The target is a glutaredoxin family protein from Rothia kristinae.

Target sequence: MSAAVSPSAAAGSAGSAPRLELLTSAGCHLCEQARRDLDAVTGEFGLDWSARDIDGDPQLLRRYGTEIPVLLIDGTPRDFWRIDVPRLRRLLAGLLAGRDPEA

Starting binder sequence: QSELDRVLRFFRRKLRDAYPGVEVEIEKIPGTNIVEVTINVEDEEILEEIARKVLRAIGRRLREYNFSVIVYNIAKNITLPPQ

Backbone model:
């Protein structure tokens, strides 16, 4: 069963490829493991992810500072601190199939 | 209330997953509106980080149920077994 979305296939599905972003901070002891977990899971699905350092944004620090690292998918917080990898696999598989299993 | 119990179980798991080498317990103190988070941490930087997460992230969520949260660290205060 294919769960991967190629760059060209993602465009054909009205931008159905999920956008993964990890909110981080310089003093974040948990962020390295979250990066490793994201690298592994997105590699399984052929997806990319990006990091956003929130140290320069006082409102984001107030909102998210004690929950970092925070995993956003399409702008929505989905996990924090240690990433639940089995859950993330299920979530990404569902999103690529056009269904949010947590909706 | 059962929803608060689910929230406490959720945060217990989140803390234990985040800090797998740290003993973590979360319990309501009977007869009070106080939740106690008990940890066993000798590393001061890790202790400070956990305390911030508990007091701010968990505390914020618990205020929705009219509960407050405190942190107790066994490692710095245990020289004898409890009475």
């Amino acid at each position: 069963m294919s769960a991967a979305v190629s760059p060209s296939a993602a465009a054909g599905s009205a931008g159905s490829a999920p956008r993964l972003e990890l909110l981080t901070s310089a003093g974040c002891h948990l962020c390295e493991q979250a990066r490793r977990d994201l690298d592994a899971v997105t590699g399984e699905f052929g997806l990319d992810w990006s990091a956003r350092d929130i140290d320069g944004d006082p409102q984001l620090l107030r909102r998210y500072g004690t929950e970092i690292p925070v995993l956003l998918i399409d702008g929505t917080p989905r996990d924090f601190w240690r990433i639940d990898v089995p859950r993330l696999r299920r979530l990404l598989a569902g999103l690529l199939a056009g269904r949010d299993p947590e909706a | 209330q059962s929803e608060l119990d689910r929230v406490l179980r959720f945060f217990r798991r989140k803390l234990r997953d985040a800090y797998p080498g740290v003993e973590v317990e979360i319990e309501k103190i009977p007869g009070t509106n106080i939740v106690e988070v008990t940890i066993n941490v000798e590393d001061e930087e890790i202790l400070e980080e956990i305390a911030r997460k508990v007091l701010r992230a968990i505390g914020r969520r618990l205020r929705e149920y009219n509960f407050s949260v405190i942190v107790y660290n066994i490692a710095k205060n245990i020289t004898l077994p409890p009475q």

All structures and changes in binding described here come from computation, not from measurement.

The first step, Asp17Glu in the binder's first helix, is predicted to be harmful. Asp17 rests against the target's Arg82, and the longer glutamate keeps that contact while adding a hydrogen bond to it through the backbone. Elsewhere, however, binder Lys53 loses its hydrogen bond to the backbone of target Ile68, which may outweigh the local gain. Asp17 stays.

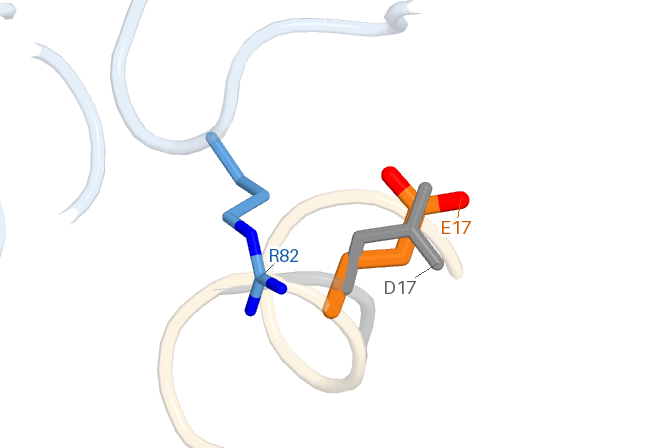
Asp17Glu beside target Arg82, with the old side chain in gray, the new one in orange and the target in blue, as in all the close-ups. In every panel, a dashed line is a polar contact in that particular model; only those that persist from model to model count as bonds in the text.

With Ile46Val, in the second helix, the binder is predicted to bind more weakly. Isoleucine lies against His29 in a target loop, whereas valine, one carbon smaller, makes no lasting contact. The extra reach seems to matter, and the edit is dropped.

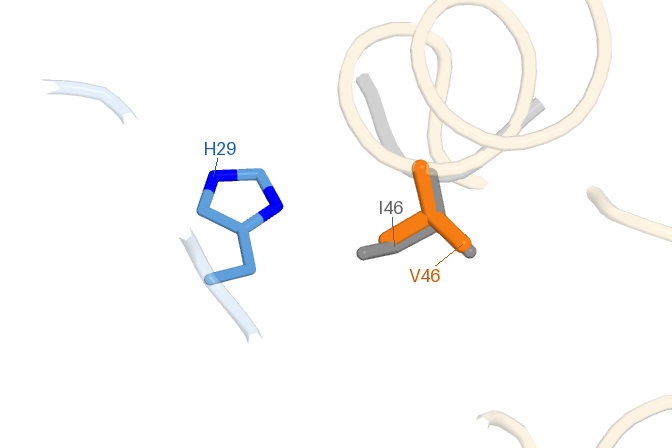
Ile46Val with target His29.

Lys53Phe, further along that helix, is predicted to be very harmful. The lysine both lies against target Trp81 and hydrogen bonds to the backbone of Ile68; with phenylalanine, no reliable binding arrangement emerges. A rigid ring cannot donate that bond and may fit poorly in space occupied by a flexible chain.

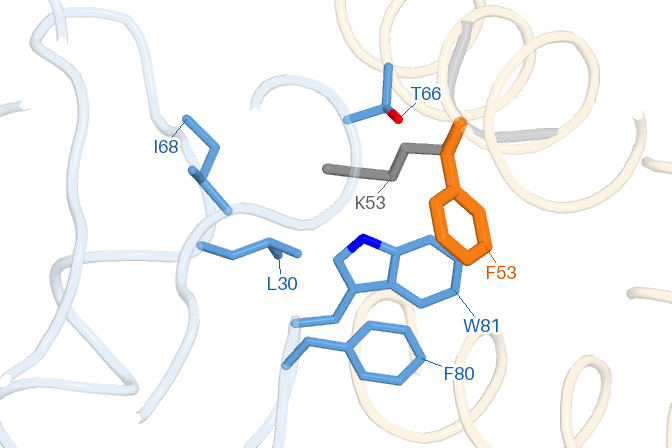
Lys53Phe, laid onto the earlier design's pose, among target Leu30, Thr66, Ile68, Phe80 and Trp81.

Reversing a charge in the first helix with Lys14Glu gives a binder predicted to bind far more weakly. Lys14 forms a salt bridge with the target's Asp79, hydrogen bonds to the backbone of Phe80 and Arg82, and nestles against Phe80 and Trp81. The variant cannot be placed on the target with confidence. Glutamate would presumably repel Asp79, and it has no donor to offer the backbone carbonyls. The working design is still the starting sequence.

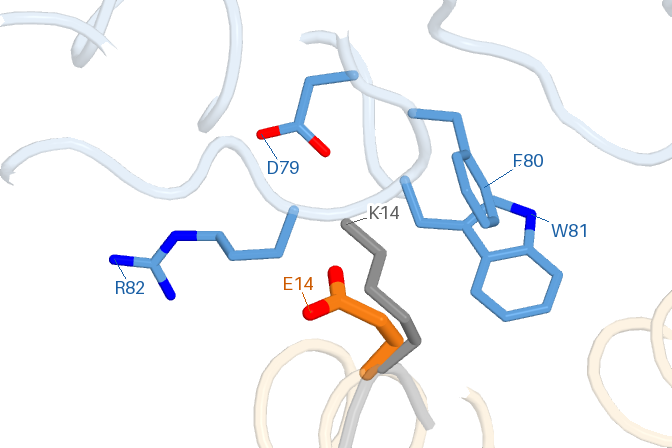
Lys14Glu, laid onto the earlier design's pose, with target Asp79, Phe80, Trp81 and Arg82.

Pro81Ser, in a loop near the binder's C-terminus, is predicted to be helpful. Neither residue holds a steady contact with the target. Elsewhere, binder Tyr19 loosens against target Leu30 and the bond from Lys53 to Ile68 disappears, so the contacts do not explain the improvement. The edit enters the working design.

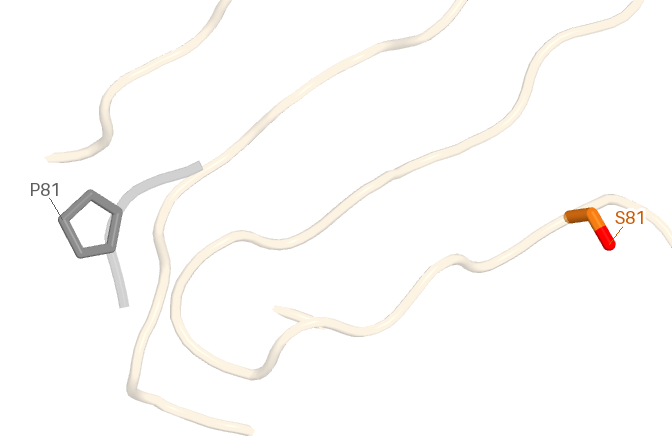
Pro81Ser, with the old binder laid onto the new pose and no target residue close enough to draw.

The next step, Arg56Lys in the second helix, is predicted to be harmless, though it brings no gain. Both side chains lean on the target's Thr66, which suggests that arginine's guanidinium group offers nothing special here. The working design keeps arginine.

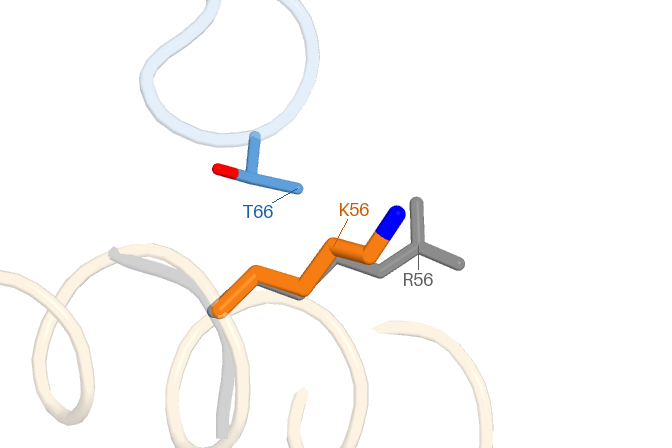
Arg56Lys with target Thr66.

Enlarging a ring in the first helix, Phe10Trp, is predicted to do considerable harm. Tryptophan still meets the target's Phe80, as phenylalanine does, but the neighboring binder residue Phe11 loses its own contact with Phe80. The larger ring plausibly upsets a close fit among these aromatic side chains.

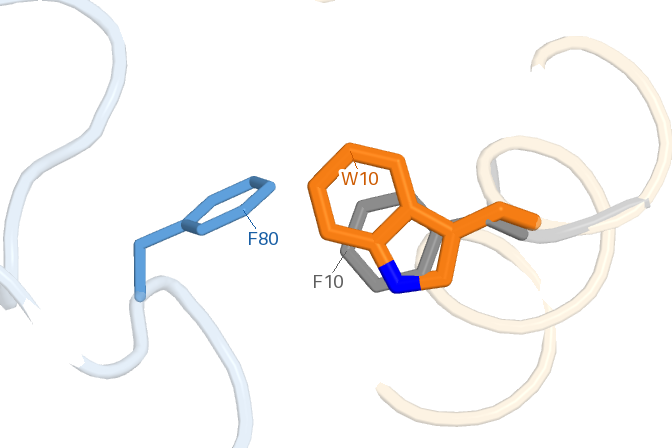
Phe10Trp with target Phe80.

Phe10Leu, at the same position, is predicted to weaken binding. Leucine is hydrophobic but does not maintain the contact with Phe80 on the target's strand. Together with the tryptophan result, this suggests that the site selects for the size and flat shape of a phenyl ring, so Phe10 is retained.

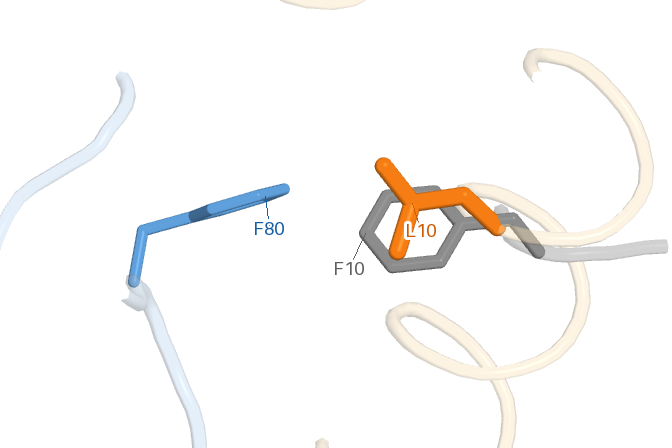
Phe10Leu with target Phe80.

A binder carrying Arg13His, one turn along the helix, is predicted to bind more weakly. Arg13 forms a salt bridge with the target's Asp84, while histidine makes no stable contact. Being shorter and mostly uncharged at neutral pH, it is probably a poor partner for that carboxylate.

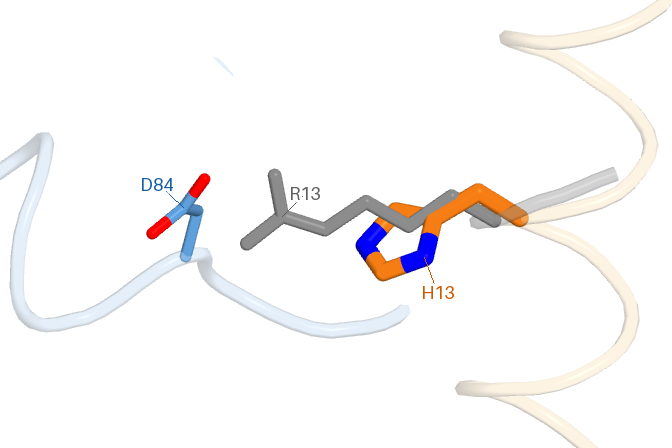
Arg13His with target Asp84.

Ile58Val, in the second helix, is predicted to leave binding about the same. Isoleucine sits against the target's Trp81, and valine only grazes it. This contact appears to contribute little, in contrast to the one lost through the same substitution at position 46. With nothing gained, Ile58 stays.

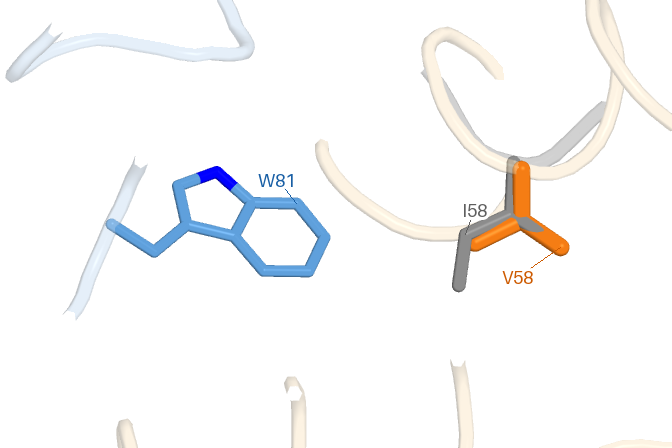
Ile58Val with target Trp81.

For Arg60Tyr, also in the second helix, the prediction is weaker binding. The arginine pairs with the target's Glu67, whereas the neutral tyrosine finds no steady partner. Binder Tyr19 settles back against target Leu30, but this apparently does not make up for the missing salt bridge.

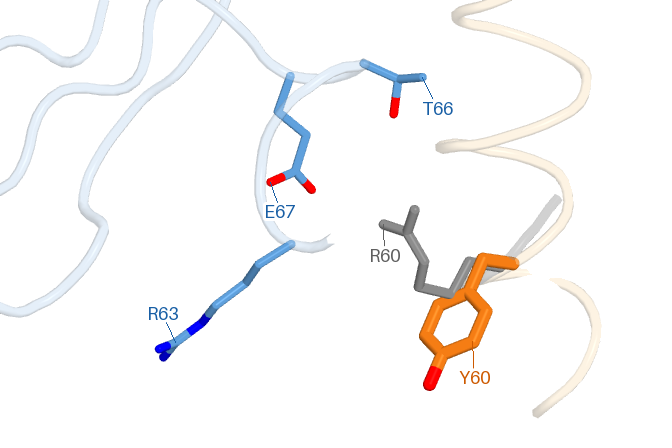
Arg60Tyr with target Arg63, Thr66 and Glu67.

Returning to the first helix, Arg13Glu is predicted to be harmful. The salt bridge to target Asp84 is lost and no contact replaces it, although Tyr19 again regains Leu30. Histidine and glutamate both lack a dependable positive charge, the likeliest common reason for their outcomes, and Arg13 remains.

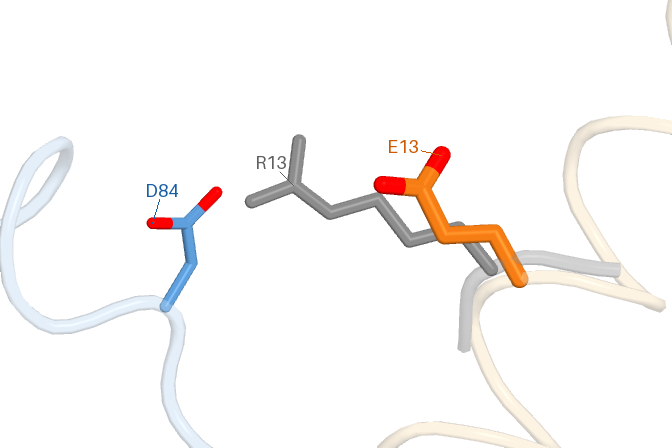
Arg13Glu with target Asp84.

Ala18Lys, at the end of the first helix, is predicted to weaken binding severely. Alanine's methyl group fits against the target's Leu30, and with lysine the modelled complex has no trustworthy arrangement. A long, charged side chain is probably hard to accommodate against this hydrophobic surface.

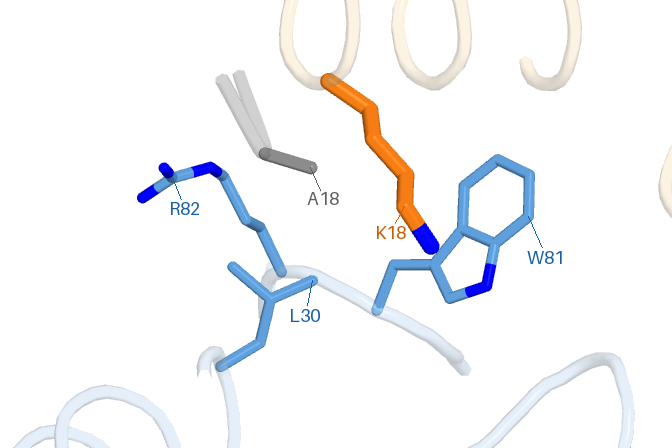
Ala18Lys with target Leu30, Trp81 and Arg82.

Removing a hydroxyl in the adjoining loop, Tyr19Phe, is predicted to be harmful. In the working design Tyr19 only brushes target Leu30, and phenylalanine has no persistent contact at all. Binder Glu49 also loses its hydrogen bond to target His29. The hydroxyl may help organize this edge of the interface indirectly, and tyrosine is kept.

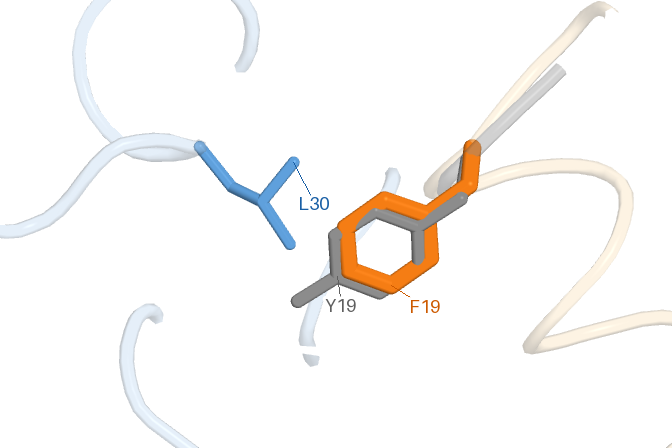
Tyr19Phe with target Leu30.

With Arg52Trp, in the second helix, the binder is predicted to bind much more weakly. Arg52 makes only glancing contact with the target's Thr66, yet the variant yields no convincing complex. So slight a contact does not explain the loss, although a bulky indole might obstruct the helix's approach to the target.

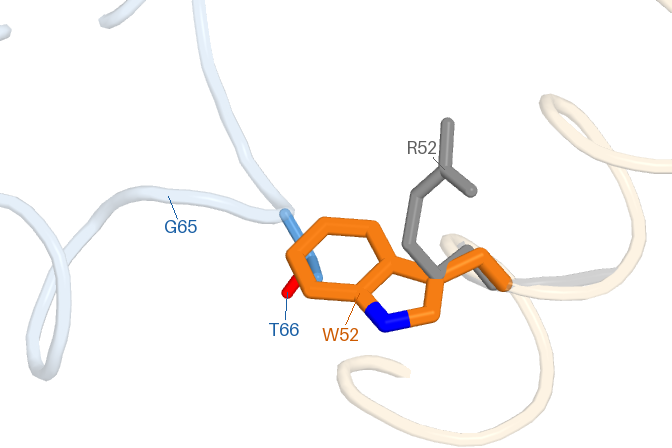
Arg52Trp, laid onto the earlier design's pose, with target Gly65 and Thr66.

Arg56Met is predicted to make little difference. Methionine lies against target Thr66 just as arginine and lysine do, so a positive charge appears unnecessary at this position. The edit is not carried forward.

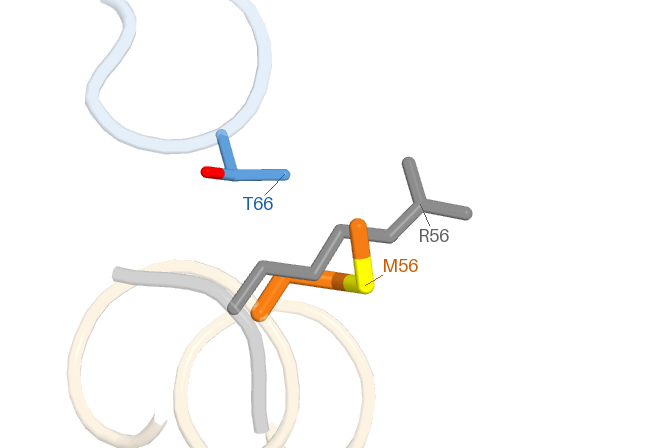
Arg56Met with target Thr66.

When Arg56Gly removes that side chain altogether, the binder is predicted to bind more tightly. Glycine itself hardly reaches target Thr66, but binder Ala57 gains a backbone hydrogen bond to it. Lys53 recovers its bond to the backbone of Ile68, and Tyr19 again rests on Leu30. Arginine, lysine and methionine are all long and may hold the helix slightly away from the target, whereas glycine could allow a closer seat despite its usual cost to helix stability. The edit joins Pro81Ser in the working design.

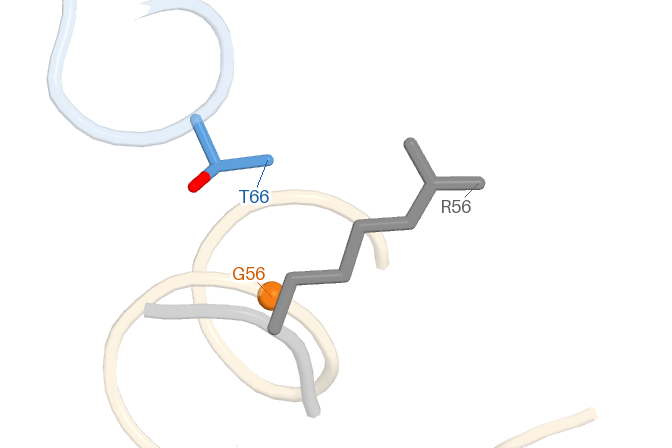
Arg56Gly with target Thr66.

The same substitution in the first helix, Phe10Gly, is predicted to be highly damaging. The contact with target Phe80 vanishes along with the ring, and glycine may also loosen the helix. Phenylalanine thus fares better than each larger or smaller replacement tried, and it stays.

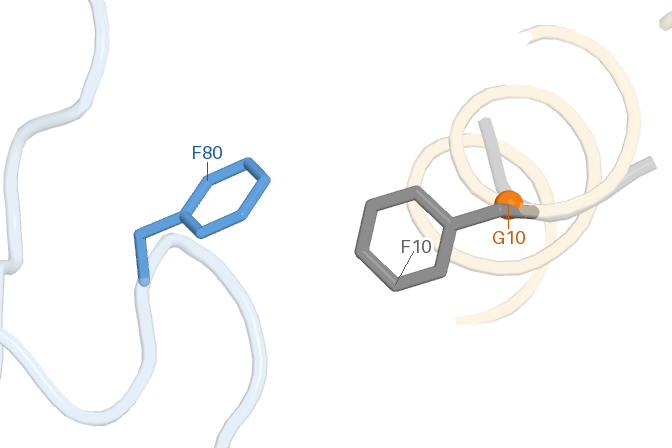
Phe10Gly with target Phe80.

The best design overall carries Arg56Gly + Pro81Ser. It is predicted to bind far more tightly than the starting binder, with a confidently modelled interface.

Final binder sequence: QSELDRVLRFFRRKLRDAYPGVEVEIEKIPGTNIVEVTINVEDEEILEEIARKVLGAIGRRLREYNFSVIVYNIAKNITLSPQ

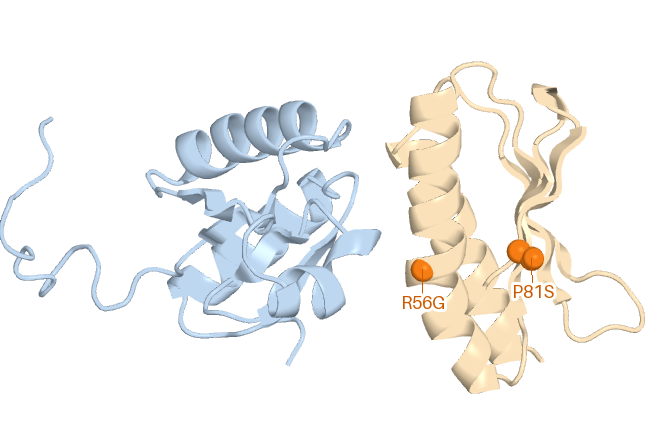
The whole final complex, with the target in pale blue, the binder in pale orange and the positions that differ from the start as orange spheres.

For this target, the predictions favor a binder whose first helix covers Phe80 and Trp81 with hydrophobic side chains, here Phe10, Phe11 and Leu15, with phenylalanine preferred at position 10. Beside them, Lys14 supplies a positive charge for the target's Asp79 and a donor for the nearby backbone. The target's Leu30 is best met by a small residue at binder position 18 and tyrosine at 19, and its Arg82 by aspartate rather than glutamate at 17. Arginine is favored at position 13, although its salt bridge to target Asp84 is not a steady feature of the final model.

On the second helix, the predictions favor Ile46 and Glu49 against the target's His29, Lys53 reaching past Leu30 and Trp81 to the backbone of Ile68, and Arg60 engaging Glu67 and Thr66. Glycine is preferred at 56, probably because it lets Ala57 approach Thr66. Away from the target, serine is favored over proline at binder position 81, for reasons the contacts leave open. The changes to avoid are bulky rings at binder positions 52 and 53, a long charged side chain at 18, a ring larger than phenylalanine's at 10, trimming of Phe10 or Ile46, and loss of the positive charges that face the target's acidic residues.